Tuning a minibinder against hydroxymyristoyl-ACP dehydratase

This site on hydroxymyristoyl-ACP dehydratase from Gammaproteobacteria mixes backbone groups that need hydrogen-bond partners with nonpolar and charged side chains. A binder has to compensate for the water it displaces from the polar groups while fitting the shape of the rest. All structures and effects described here are computed predictions, with no experimental testing.

Target sequence: MNPVDVICRIPADHPALPGHFPDNPVVPGVVLLELVQRQARVLAGFRDGPTRWQRIKFLRPVRPEQPIRLHIEGAADQFSFTIRTEDGEAVARGQCRHGPLA

Starting 93-residue minibinder: SRIVGKIDIDFEGVESEEEAWIELFLLLYPLVVPQPPKTLEEAIKMLEEIKESPEAMKIVREDLGIPFDRLDAKVYQDKDGNWKGQVIFYKNN

Predicted structure:
Amino acid sequence: MNPVDVICRIPADHPALPGHFPDNPVVPGVVLLELVQRQARVLAGFRDGPTRWQRIKFLRPVRPEQPIRLHIEGAADQFSFTIRTEDGEAVARGQCRHGPLA
Amino acid sequence: SRIVGKIDIDFEGVESEEEAWIELFLLLYPLVVPQPPKTLEEAIKMLEEIKESPEAMKIVREDLGIPFDRLDAKVYQDKDGNWKGQVIFYKNN
């Protein structure tokens, strides 16, 4: 199966992005994880169900409208991801599994 | 209650409980403040405010796509002394 490799951005009007302090908006980590999950749905065999995000690291903030590169490898029930800036700087990485939670 | 989701975070460069809570807040933070918290007390207070806000919790549900009713969050050290974070999402029966 070919990995997912796409350029994405979080729109400035995303409902998770409050407008109270526009001087320094930062995309919350859960918004980035939702983006990963949404893109992972294109993987063969993807099924809804309990999820377990593991080995998650957030290395660099993301601003609204900032282009980011998302790379996903693995099977739909167990995959890894990375998020990078256009310049190749690491933003986030981690793993996702579906199945019974221990 | 039942668990409907879990996020396990490996913190990078975190050397104290205070730093771990600050990083964990940034995971769930709906960006309602101009600055991240700078102390343990601030981080815990902000996280509790998020957990008690129906508007903030709705955002977290929609962003994750998980129909949970409540969440718990904690930080801890593993057997090697590395700081970790965990968020567990529950659905009421």

Each mutant is built on and compared with the baseline, the best design so far. Residues belong to the binder unless labelled as the target's.

1. D8V+L27V+D63N. D8 pairs through its backbone with target W53, R55 and I56; L27, in helix 1, rests against target G29, V30 and F58; and D63, in helix 3, skims the area around target E34. Predicted affinity is essentially unchanged, and the baseline stays. V8 keeps only the bond to target W53 and V27 covers less surface, while N63 gains contact with target V31 and E34, so gains may offset losses.

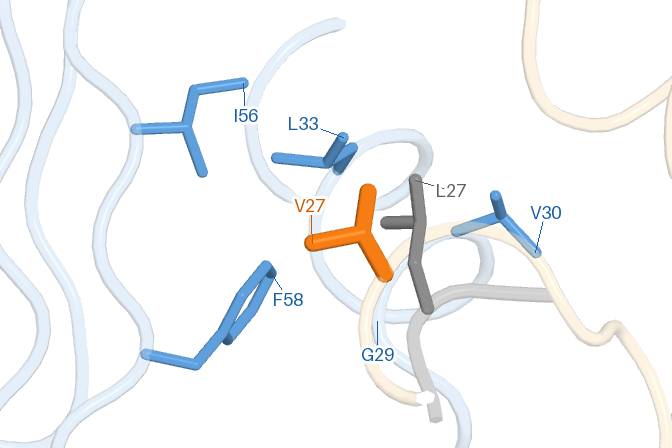
L27V beside target G29, V30 and F58, with the old side chain gray, the new one orange and target residues blue. Dashes in these pictures mark polar contacts in a single prediction; a bond that most other predictions lack is treated as absent in the text.

2. G5D+Y29E+P30A. G5, in strand 1, grazes target T51 and L101, and the loop residues Y29 and P30 both brush target P28. Predicted affinity falls. The mutant cannot be placed reliably on the target. Replacing a glycine and a proline may alter backbone preferences, but the individual effects are unresolved.

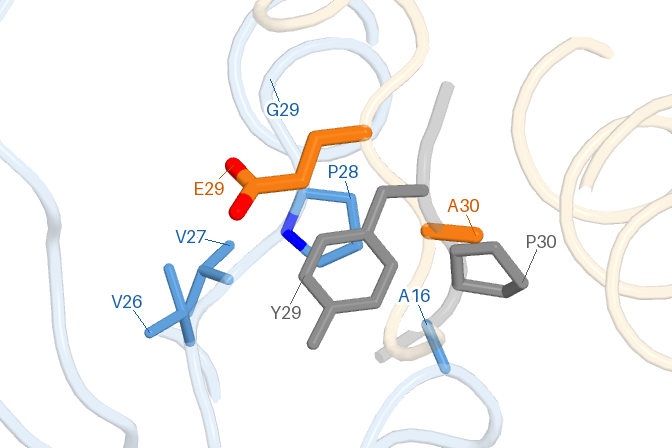
P30A and Y29E near target A16, V26 and P28.

3. E12R+E62T. Loop residue E12 forms a salt bridge with target K57 and touches target L59, while E62 has marginal contact with target E34. The pair is predicted to be damaging. No dependable binding geometry emerges; repulsion between R12 and target K57 is plausible, although E62T may contribute.

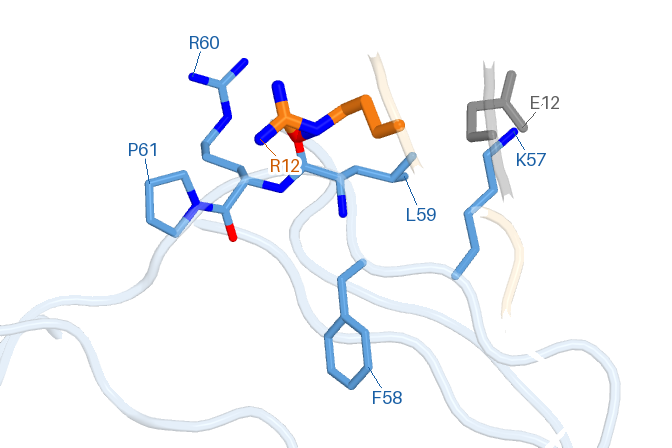
E12R with target K57, L59 and R60.

4. I3F+K6F+I66Q. In strand 1, I3 leans on target L101 and K6 makes backbone hydrogen bonds with target T51 and W53. Loop residue I66 just reaches target T51. These mutations are predicted to destabilize the complex. The resulting arrangement is too uncertain to show which one is responsible.

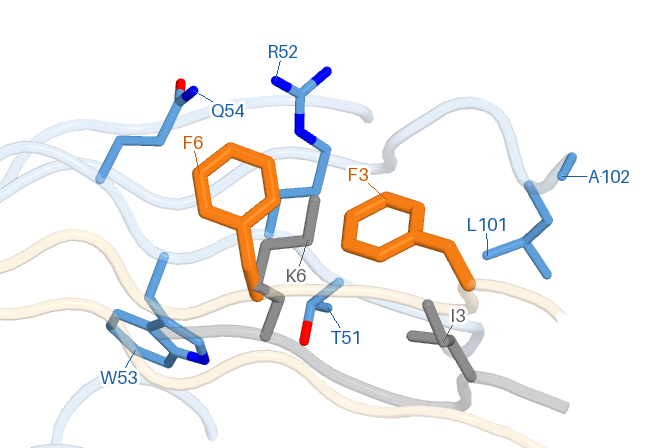
K6F and I3F beside target T51, R52, W53 and L101.

5. Y29L+L64Q. Y29 lightly touches target P28, and L64, in helix 3, sits against target V30. Predicted affinity falls, with no well-defined complex to inspect. A polar amide may suit the target valine less well than leucine does, though the tyrosine is lost at the same time.

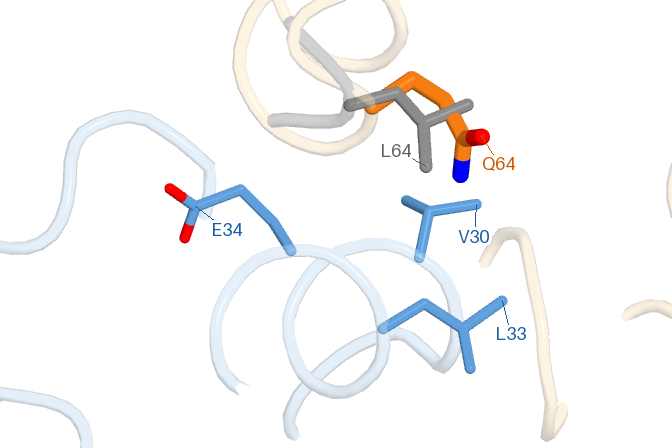
L64Q laid onto the earlier design's pose, near target V30, L33 and E34.

6. V33W+P34S+I59M. Loop residues V33 and P34 have no consistent target contact, while I59, in helix 3, meets target A16. The combination is predicted to be tolerated, but brings no clear gain and is not kept. W33 finds no steady partner, S34 grazes target P22, and M59 brushes target P15 and A16. Such peripheral contacts probably matter little here.

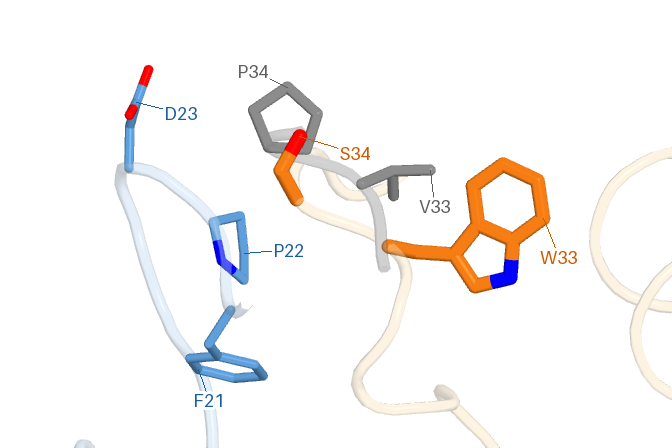
P34S and V33W near target F21, P22 and D23.

7. I9T+V32P. I9, in strand 1, lies against target I56, and loop residue V32 against target P18. Predicted affinity rises sharply, making this the baseline. T9 adds a hydrogen bond to the backbone of target I56, P32 retains the contact with target P18, and F25 and L26 now reach target F21. Proline may hold the loop in a useful shape, but this mutant cannot divide the credit.

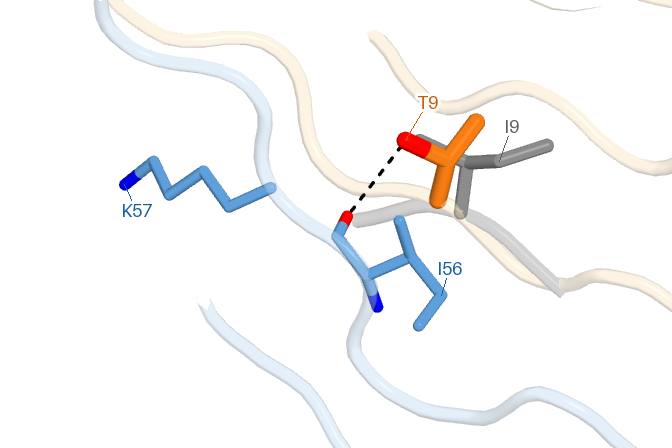
I9T beside target I56 and K57.

8. L27F. L27 makes backbone hydrogen bonds with target G29 and V30 and nestles against target G29 and F58. The mutation is predicted to be damaging. F27 additionally reaches target V30 and L33, but T9 loses its hydrogen bond and E12 no longer rests against target K57. The larger ring may disturb the seating of the strand.

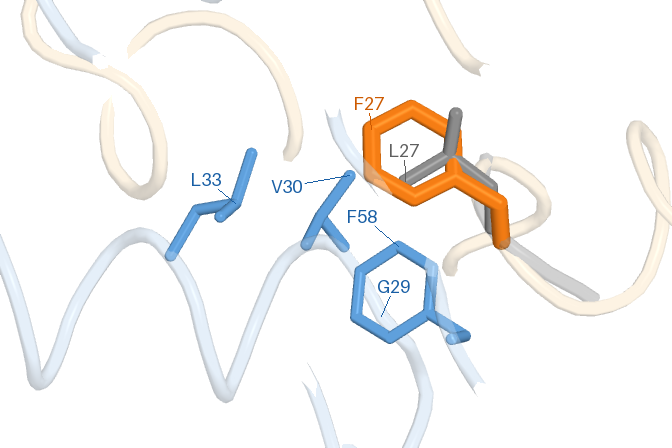
L27F among target G29, V30, L33 and F58.

9. I7Y. I7 extends from strand 1 to target W53. Predicted affinity falls steeply, and the binder has no reliable placement. The likely explanation is that a space suited to isoleucine cannot hold a long aromatic side chain with a polar tip.

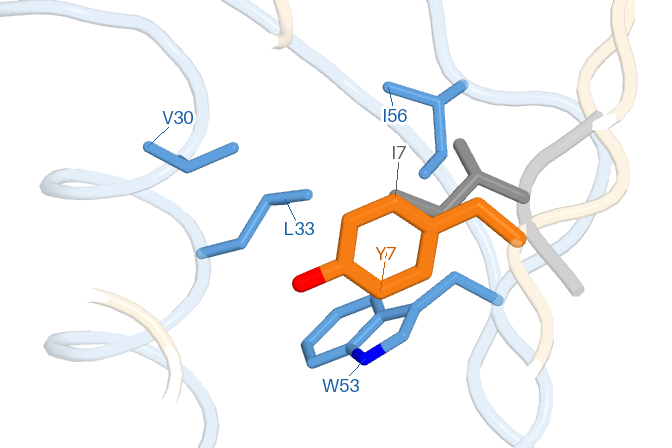
I7Y with target V30, L33, W53 and I56.

10. I7Y+D10I. I7 contacts target W53, while D10 pairs with the backbone of target I56 and lies alongside target K57. The pair is predicted to destabilize the complex severely, leaving its geometry unresolved. I7Y does this alone, so all we learn about D10I is that it offers no rescue.

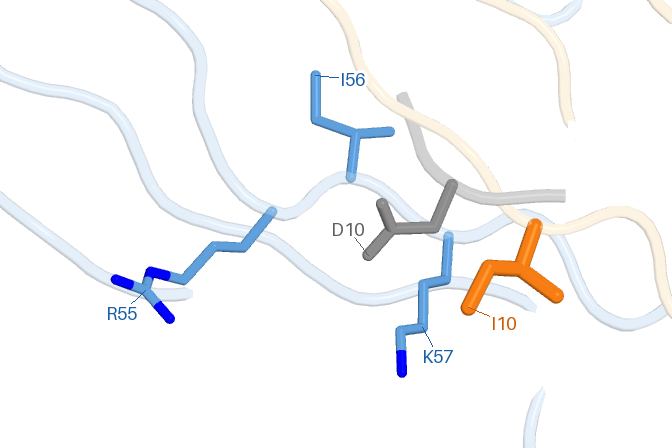
D10I near target R55, I56 and K57.

11. K6E. K6 bonds through its backbone to target T51 and W53 and rests against target R52. The charge reversal is predicted to be tolerated, and the baseline keeps lysine. E6 preserves all these contacts without forming a salt bridge, suggesting that backbone pairing matters more here than charge.

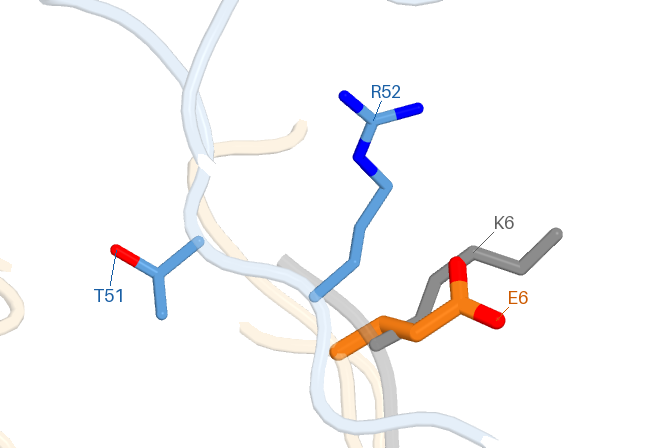
K6E beside target T51 and R52.

12. T9I+L27F. T9 hydrogen-bonds to target I56, and L27 sits against target G29 and F58. Together the mutations are predicted to be advantageous, and both are carried forward. I9 makes nonpolar contact with target I56, F27 spans target G29, V30, L33 and F58, and D8 gains a salt bridge to target R52. Only position 9 differs from mutant 8, so F27 fares better alongside isoleucine, perhaps because that side chain has no hydrogen bond to keep aligned.

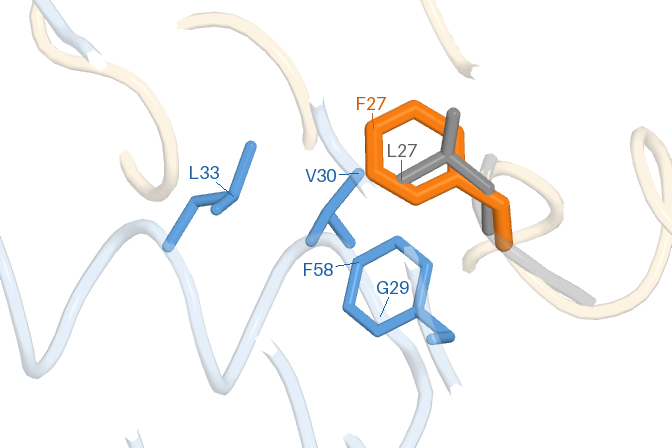
L27F with target G29, V30, L33 and F58.

13. L28Y. L28, in helix 1, makes only glancing contact with target V30. The mutation is predicted to be strongly damaging. Y28 engages that valine more fully, and D8 loses its salt bridge. These contacts do not explain so large an effect; strain within the binder is one possibility.

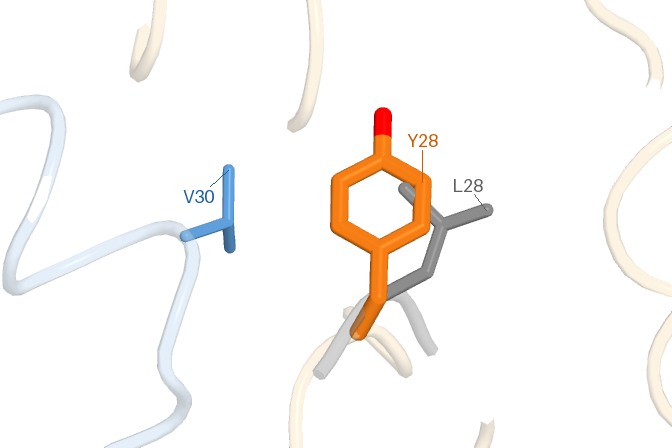
L28Y next to target V30.

14. D63I. D63 holds its negative charge close to that of target E34. Predicted affinity rises, and I63 joins the baseline. It lies against target V30, V31 and E34, probably replacing repulsion with useful nonpolar contact. The D8 salt bridge disappears here too, which suggests that it is dispensable.

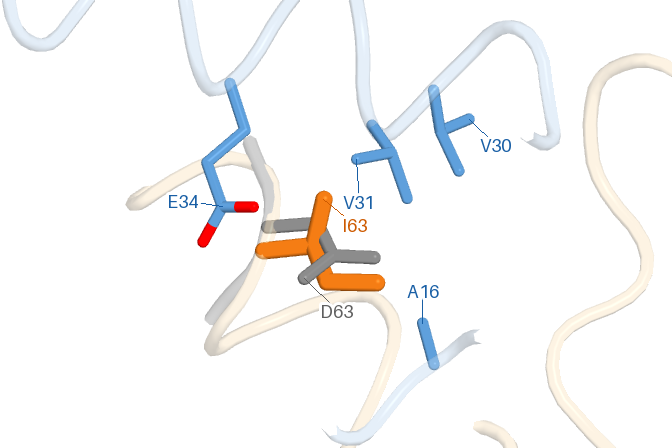
D63I near target V30, V31 and E34.

15. F27Y+Y29W. F27 covers target G29, V30, L33 and F58, while Y29 has a backbone hydrogen bond with target H20. The pair is predicted to destabilize the complex. W29 keeps its bond, but Y27 loses the nonpolar contacts and retains only a backbone bond to target G29. The added hydroxyl may be hard to bury, although W29 could also carry a cost.

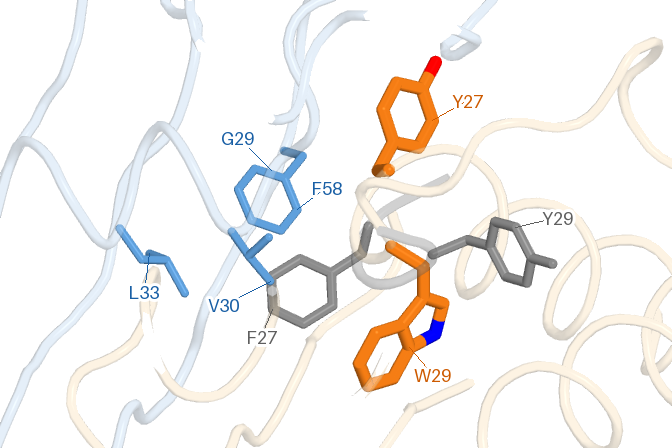
F27Y and Y29W with target G29, V30, L33 and F58.

16. D10A+V33K. D10 pairs with the backbone of target I56. In this baseline, V33 pairs with target G19 and touches target F21. Predicted affinity falls. Both backbone bonds survive, but K33 loses the contact with target F21, and D8 loses its bond to target R55 while regaining its salt bridge. Poorer coverage of the aromatic ring or removal of an acid near target K57 could be responsible.

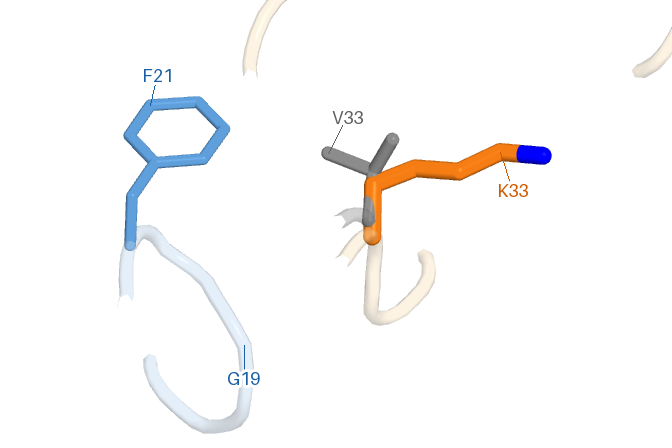
V33K beside target G19 and F21.

17. I3Y+K6N+Y29V. I3 touches target L101, K6 pairs with target T51 and W53, and Y29 bonds to target H20. A large fall in affinity is predicted. N6 and V29 retain those bonds, but Y3 shifts to target R52, V4 and I66 lose their contacts with target T51, and F25 leaves target F21. The beginning of the strand may be unseated, though no single mutation can be blamed.

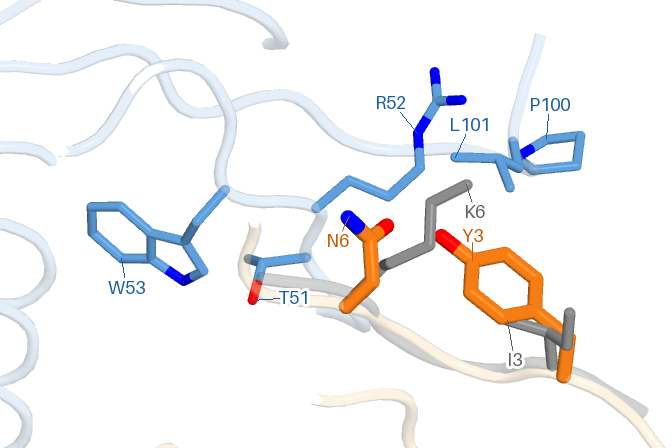
K6N and I3Y near target T51, R52 and L101.

18. K6M+Y29N+I59M. K6 pairs with target T51 and W53, Y29 has its backbone bond with target H20, and I59 now lacks a steady partner. The set is predicted to stabilize the complex and becomes the baseline. M6 adds contact with target R52 and L101, N29 gains a further hydrogen bond to target H20, and M59 settles against target P15 and A16. The D8 salt bridge also returns. Any of these could help, although I59M also appears in the neutral mutant 6.

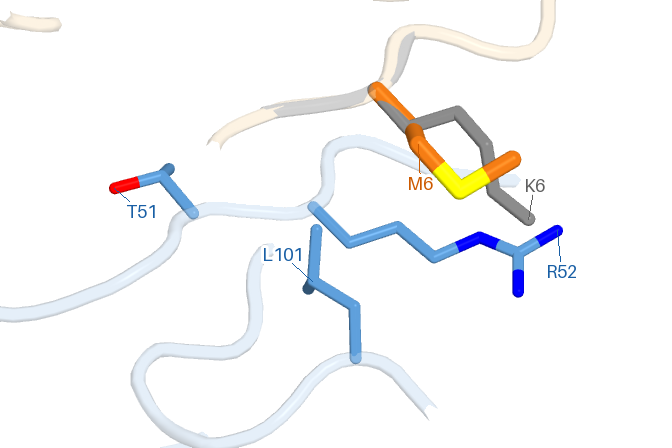
K6M with target T51, R52 and L101.

The best design overall is mutant 18, which differs from the start by K6M+L27F+Y29N+V32P+I59M+D63I. Its predicted affinity is far higher than the start's, and its interface is modelled with confidence.

Final sequence: SRIVGMIDIDFEGVESEEEAWIELFLFLNPLPVPQPPKTLEEAIKMLEEIKESPEAMKMVREILGIPFDRLDAKVYQDKDGNWKGQVIFYKNN

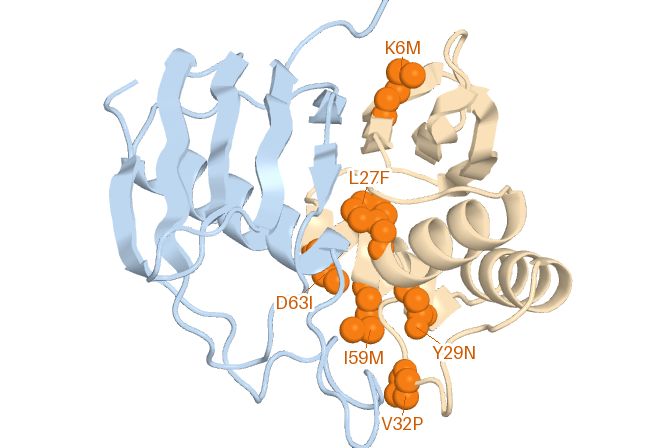
The whole final complex, with the target pale blue, the binder pale orange and side chains that differ from the start as orange spheres.

For this target, the predictions favor a binder strand whose backbone, at positions 4, 6, 8 and 10, pairs with target T51, W53, R55 and I56. Aliphatic side chains support it: I3 and M6 at target L101, I7 at target L33 and W53, and I9 at target I56. E12 supplies an acidic partner for target K57.

Beside the strand, they favor F27 on the patch formed by target V30, L33 and F58, provided it comes with I9, and a nonpolar I63 by target V30, V31 and E34, with L64 alongside. The target's loops are met by P32 at target P18, M59 at target P15 and A16, the polar N29 at target H20, and L26, V33 and P36 around target F21, though their separate contributions are unknown.

The clearest things to avoid are tyrosine at position 7 or 28, aspartate at 63, and F27 combined with T9. Aromatics at 3, arginine at 12, tyrosine at 27, lysine at 33 and glutamine at 64 are also suspect, but their predicted harm is seen only in combination with other mutations.